# Nanobody variants against a catechol 2,3-dioxygenase-like enzyme

The target is a catechol 2,3-dioxygenase-like lactoylglutathione lyase family enzyme from Actinomycetes.

Target sequence: MIPTLAGVHHLKLPVSDLARSVDWYRTRLGYTVAVEFHEQGVLMGVGLRHPAGGPMLALRLYPEKAAAAAGFDYFSIGVPDKQAMEALAEHLDALGDSHAGVHFATTGWILPELHDPDGHEIRFYTIESHTALGEDTLRVDNPRETAEARERDGHTPQGSA

Starting nanobody: EVQLVESGGGLVKPGGSLRLSCAASGFTLSRYLMAWFRQAPGKEREFVSAIWYLGVTTYADSVKGRFTISRDNAKNSLYLQMNSLRAEDTAVYYCAANMESIRTTDAGSFDVWGQGTLVTVSS

The two are predicted to dock like this:
Amino acid sequence: MIPTLAGVHHLKLPVSDLARSVDWYRTRLGYTVAVEFHEQGVLMGVGLRHPAGGPMLALRLYPEKAAAAAGFDYFSIGVPDKQAMEALAEHLDALGDSHAGVHFATTGWILPELHDPDGHEIRFYTIESHTALGEDTLRVDNPRETAEARERDGHTPQGSA
Amino acid sequence: EVQLVESGGGLVKPGGSLRLSCAASGFTLSRYLMAWFRQAPGKEREFVSAIWYLGVTTYADSVKGRFTISRDNAKNSLYLQMNSLRAEDTAVYYCAANMESIRTTDAGSFDVWGQGTLVTVSS
């Protein structure tokens, strides 16, 4: 018998600059500081919570690991549905952030290619599944064309989650 | 000896403003999570506002948009600017510091407290 577990307690990302990353996650994604971690009087990390719930996102001050971890999408943040995903893309556009727009993916919609200040890809996936909407799993559309928007040149979708 | 001393409380009419001050001694205020709490007669002490080590501020929903927490590192002091005051803001206001290695806004995690300053909002 597997011992009782409670699921994912928190997620952790290494960062090179705590203040910069705290501001980035707040302004793009709505995260707020819920806890600070100090080691021998030095601030070494923060825990961020989202008002919609979910596990805490911990940021750990560790520049060498931040550089080594760049470019991978370790987890996805949930978005309720396609309409909310399109609104997120517009929010990021207004802030000047690069991303690949909204894509049709295996079980829902994704927004790939957003990178935080250390180059971590923060990927989004809809809670809404197009299984209930009649899936078309044979293609992944260009996010701008899928979202009826052509705002930047040169985007290449990275595929599904 | 670490100490926090509040001042600036008093009687004010509804809609008025008041600025509370908290002078810290024995430690550098800006290195810790600092907060204001309040306790109305017959009620539990409740969170009002905090300023975190990195300068991020948080507020209870009941005071958002009306109260502003700030600090002055040169004076080693914490402030609470209270605008648009209401009768339900009547309480003793406390300044507190969370000096532990893991910091949260739960009142039980605060280990240094001031004596409190009374704010009365009354016609």

The site consists of target strand residues Val33 to His38, Leu43 and Val46, together with helix residues Leu18, Ala19, Val22 and Arg26. Numbering runs sequentially along each chain and follows no antibody scheme. All structures and binding effects here come from computation, and none has been measured.

In the starting nanobody's CDR2, Trp52 lies across target Val33 to Glu36, while Tyr53 rests against target His38 and Leu43 and hydrogen-bonds through its backbone to Glu36. Binder Leu54 meets target Leu18, Ala19 and Leu43, and binder Val56 meets Val33. In CDR3, Ser101 and Arg103 pair backbone to backbone with target His38 and Glu36 respectively, and Ile102 and Thr104 sit against target Phe37 and Val35.

1. Thr58Asn, in CDR2, is predicted to bind much worse than the starting design. Threonine only grazes target Val33, yet with asparagine the nanobody cannot be placed reliably on the target. So light a contact does not explain the loss, although the branched threonine may help support the shape of CDR2.

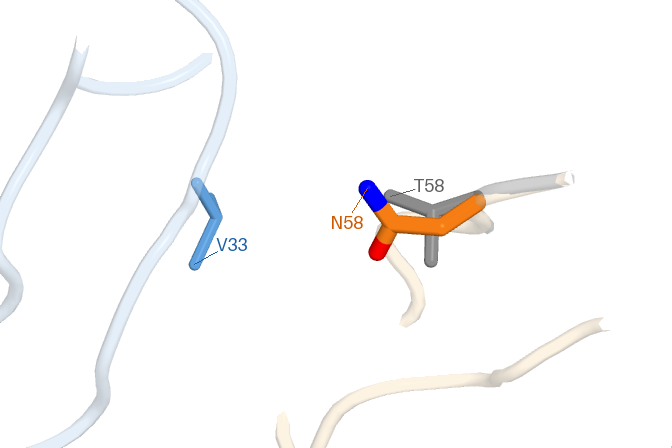
Thr58Asn is overlaid on the earlier pose beside target Val33, with the old side chain in gray, the new one in orange and the target residue in blue. In every panel, a dashed line is a polar contact in that particular model; the discussion ignores those that don't recur across predictions.

2. Trp52His is expected to hurt badly. The tryptophan spans target Val33, Ala34, Val35 and Glu36, whereas the histidine candidate has no dependable modelled position. A smaller, more polar ring probably cannot cover this largely nonpolar stretch of strand.

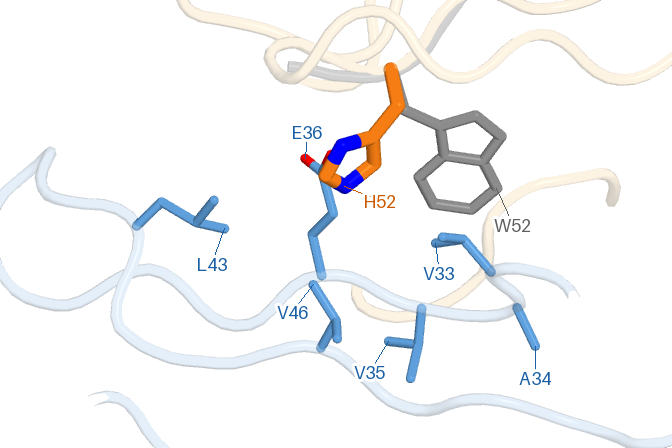
Trp52His is overlaid on the earlier pose, with target Val33 to Glu36, Leu43 and Val46.

3. With Trp52Tyr, the nanobody is again predicted to bind much worse. Its placement becomes uncertain, so the tyrosine's contacts cannot be read. Aromatic character alone seems insufficient here, and the breadth of tryptophan's fused rings may be what suits the target strand.

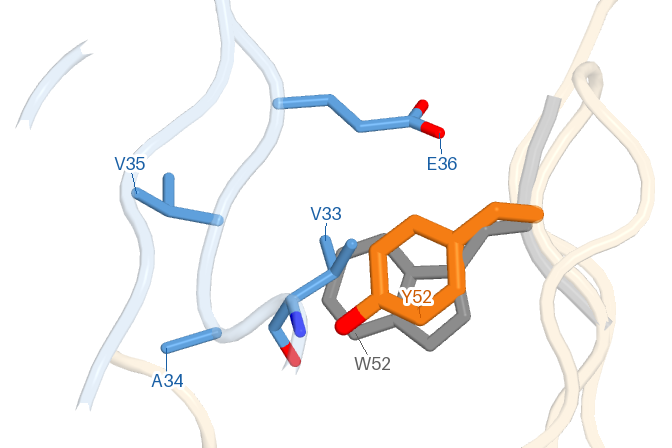
Trp52Tyr is shown on the earlier pose against target Val33, Ala34, Val35 and Glu36.

4. Trp52Asp/Arg103Gln is expected to hurt severely. The pair removes both the ring lying along target Val33 to Glu36 and the CDR3 side chain that touches and hydrogen-bonds to target His38. No trustworthy arrangement of the complex results, and the loss cannot be divided between the two mutations.

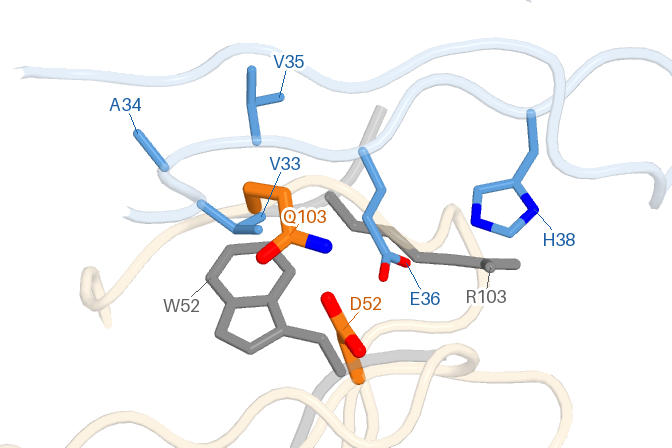
Trp52Asp/Arg103Gln is placed on the earlier pose, with target Val33 to Glu36 and His38.

5. Tyr53His is predicted to bind better, and this candidate becomes the working design. The CDR2 histidine keeps the backbone hydrogen bond to target Glu36 and the contact with Leu43, but gives up tyrosine's contact with His38. Since it gains no new interaction, the contacts do not account for the improvement.

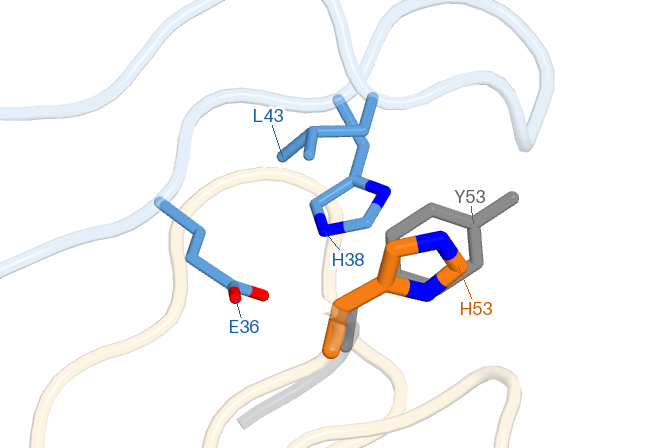
Tyr53His appears with target Glu36, His38 and Leu43.

6. Arg103Leu is expected to bind far worse than the working design. Arginine pairs its backbone with that of target Glu36 while lying against His38 and hydrogen-bonding to it. With leucine, the binding geometry is unresolved. Leucine offers nonpolar bulk but no side-chain hydrogen bond, and its branched shape may fit poorly beside the target histidine.

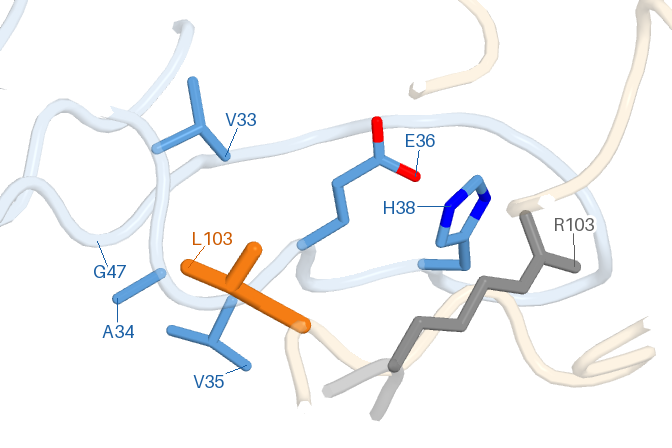
Arg103Leu is overlaid on the earlier pose near target Val33 to Glu36, His38 and Gly47.

7. Glu100Gly, in CDR3, is expected to help and joins His53 in the working design. The glutamate has no persistent target contact, and the glycine only brushes target His38. The clearer gains lie in CDR2, where binder His53 now hydrogen-bonds to target His38, and binder Leu54 adds a contact with Val22 and a bond from its backbone to Glu36. Removing a charge or freeing the CDR3 backbone may let the neighbouring loop settle more closely onto the target.

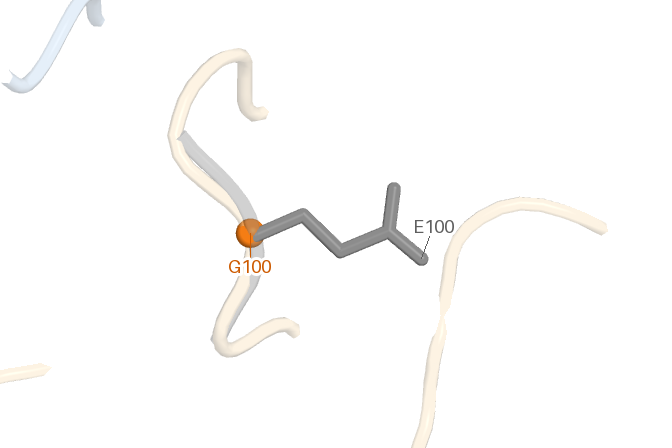
Glu100Gly is seen in close-up, with no target residue near enough to be drawn.

8. Ser101Gly/Thr104Ser is predicted to bind worse. Gly101 preserves the backbone pairing with target His38, but Ser104 loses threonine's contact with target Val35 and merely skims Ala34. The missing methyl group is a plausible cause, as is extra flexibility from adjacent glycines at binder positions 100 and 101. This candidate does not separate the two.

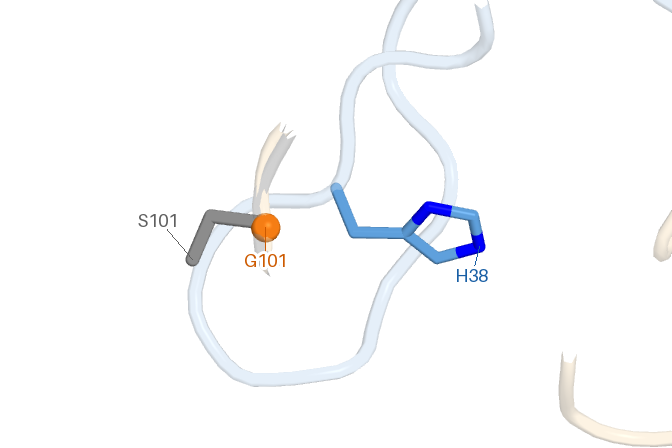
The Ser101Gly mutation is shown with target His38.

9. Arg103Gly is expected to hurt. Glycine retains the backbone pairing with target Glu36, but both the hydrogen bond and the side-chain contact with His38 disappear. Binder His53 picks up a contact with target Leu43, apparently too little to compensate. The comparison suggests that the arginine side chain contributes beyond what its backbone supplies.

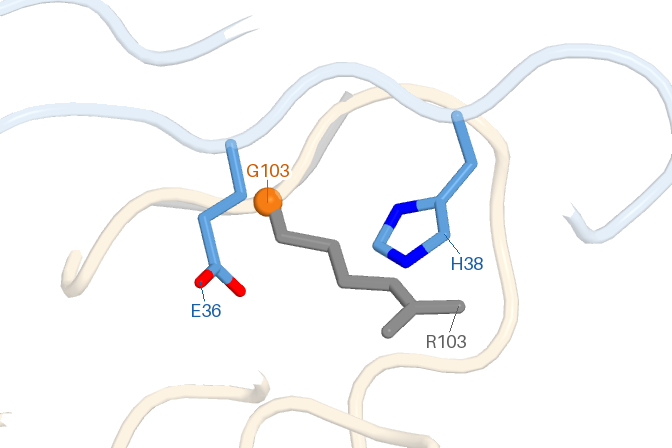
Arg103Gly appears beside target Glu36 and His38.

10. For His53Asp/Leu54Pro, predicted binding is much worse. In the working design both CDR2 residues bond through their backbones to target Glu36, with His53 also engaging target His38 and Leu54 touching Ala19, Val22 and Leu43. The candidate cannot be positioned with any certainty. Proline lacks a backbone NH and constrains the loop, while aspartate brings a negative charge near Glu36, so either or both could be responsible.

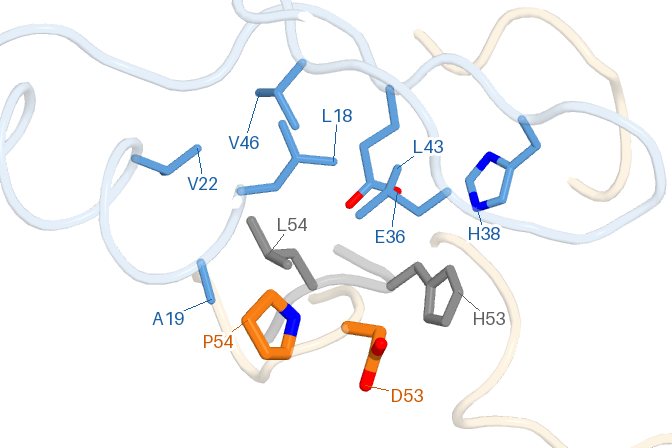
His53Asp/Leu54Pro is set on the earlier pose among target Leu18, Ala19, Val22, Glu36, His38, Leu43 and Val46.

11. His53Arg/Arg103Gly is predicted to bind far worse. Arg53 keeps the hydrogen bonds to target Glu36 and His38 and lies against both, while Gly103 again holds only its backbone pairing with Glu36. The loss exceeds that of Arg103Gly alone, which suggests that Arg53 adds a cost, at least in this combination. Its contacts do not show why.

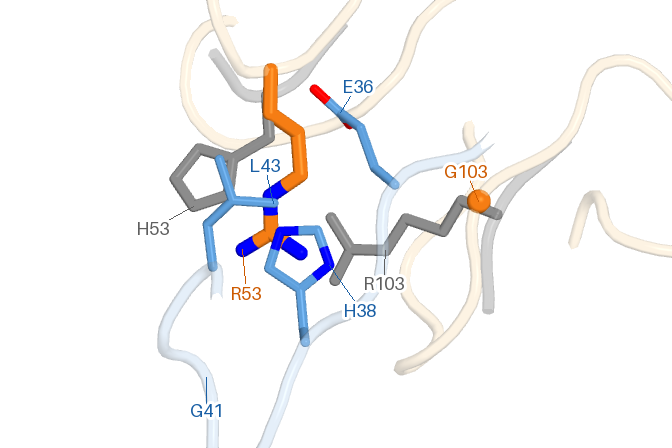
His53Arg/Arg103Gly is drawn with target Glu36, His38, Gly41 and Leu43.

12. Ile102Val leaves predicted binding about the same, and the working design keeps isoleucine. Both side chains rest against target Phe37 from CDR3. Valine is one carbon smaller but similarly branched and nonpolar, which appears sufficient for meeting the aromatic ring.

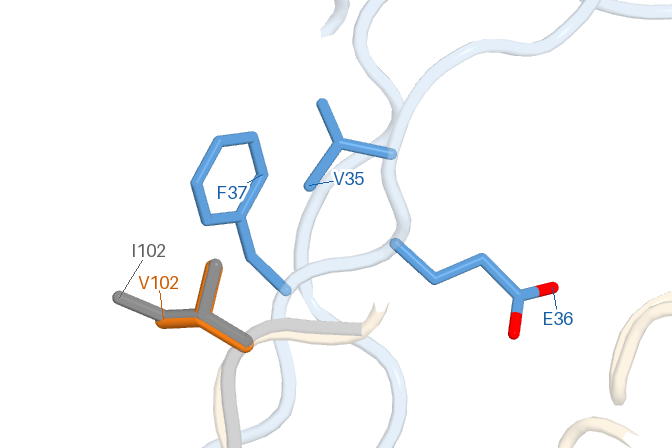
Ile102Val is shown near target Val35, Glu36 and Phe37.

13. Trp52Tyr, now made alongside His53 and Gly100, is expected to hurt. This time the complex can be modelled: tyrosine hydrogen-bonds to the backbone of target Val33 and Ala34 and lies against Val33 and Glu36. It lacks tryptophan's close packing with Ala34 and Val35. The new polar bonds seem not to repay the lost coverage, although the penalty is smaller than in the starting design.

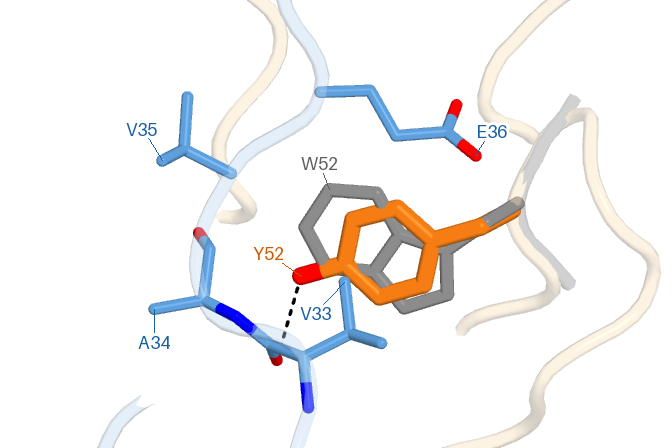
Trp52Tyr appears against target Val33, Ala34, Val35 and Glu36.

14. Arg31Asp/His53Tyr is predicted to bind better, and both mutations pass into the working design. The restored Tyr53 keeps the backbone bond to target Glu36 and the contact with His38, trading histidine's hydrogen bond to His38 for a contact with Leu43. Position 31, in CDR1, makes no lasting target contact as either residue. Because histidine is preferred to tyrosine in candidate 5, the gain could reflect a longer-range effect of the charge reversal or a different preference at position 53 once Gly100 is present. Neither mutation can be credited alone.

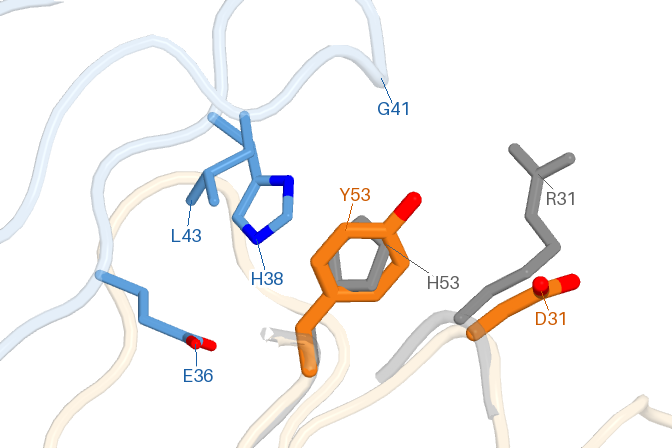
Arg31Asp/His53Tyr is shown with target Glu36, His38, Gly41 and Leu43.

15. Trp52Met is expected to hurt greatly. Methionine reaches target Val33 and Glu36 but loses Ala34 and Val35, and binder Val56 also loses its contact with target Arg26. A flexible nonpolar chain appears to be a poor substitute for the broad, rigid ring, which may also help position the rest of CDR2.

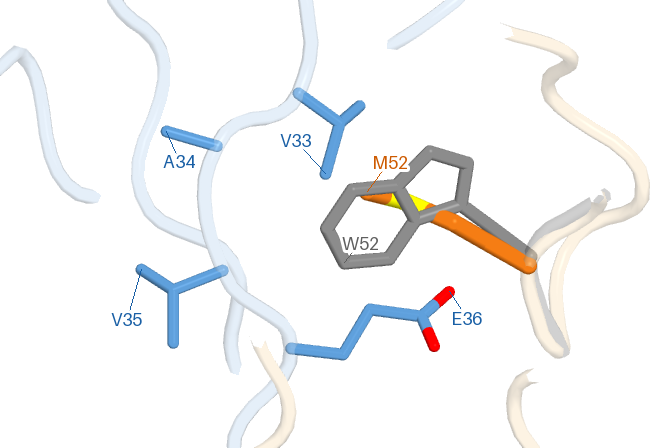
Trp52Met is drawn beside target Val33, Ala34, Val35 and Glu36.

16. Ser101Thr is expected to make little difference, so serine stays. Either residue pairs its backbone with that of target His38. Since this contact uses main-chain atoms, it is reasonable that an added methyl group changes little.

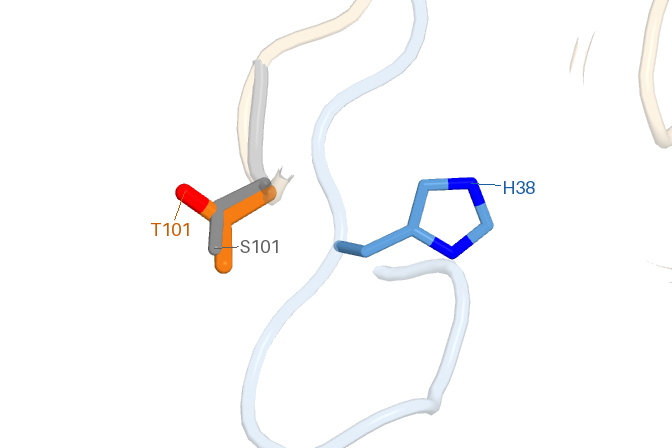
Ser101Thr appears next to target His38.

The best design in the series is candidate 14. It differs from the start by Arg31Asp/Glu100Gly, position 53 having returned to tyrosine. It is predicted to bind far better than the starting nanobody, and its interface is modelled with confidence.

Final nanobody: EVQLVESGGGLVKPGGSLRLSCAASGFTLSDYLMAWFRQAPGKEREFVSAIWYLGVTTYADSVKGRFTISRDNAKNSLYLQMNSLRAEDTAVYYCAANMGSIRTTDAGSFDVWGQGTLVTVSS

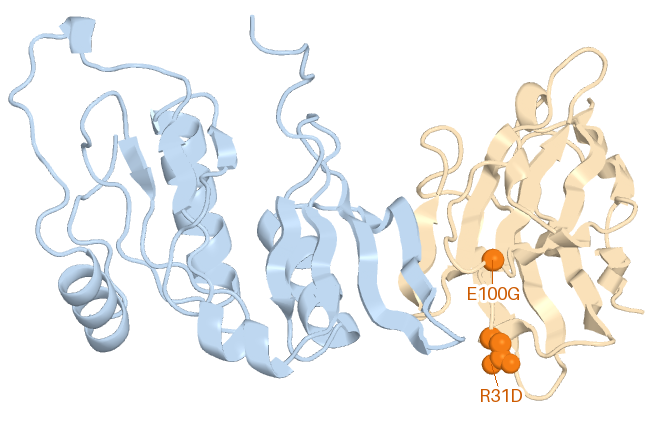
The whole final complex shows the target in pale blue and the nanobody in pale orange, with side chains that differ from the start as orange spheres.

The predictions favor a binder that grips the target strand from Val33 to His38 with both CDR2 and CDR3. At binder position 52 they favor tryptophan, whose broad face covers target Val33 to Glu36, over histidine, tyrosine or methionine. At position 103 they favor arginine over leucine or glycine, probably because it adds polar and packing contacts with target His38 to the backbone pairing with Glu36. Position 53 accommodates tyrosine or histidine, with its backbone bonded to target Glu36.

Around these residues, the best model uses binder Leu54 against target Ala19, Val22 and Leu43, binder Val56 against Arg26 and Val33, and binder Thr104 against Val35. There is latitude for serine or threonine at position 101, and for isoleucine or valine at 102 opposite target Phe37. Positions with little direct contact also matter: glycine is favored over glutamate at 100 and threonine over asparagine at 58, while Asp31 is supported only as part of a pair. The predictions argue against shrinking Trp52 or Arg103, against combining aspartate and proline at 53 and 54, and against trimming Ser101 and Thr104 together.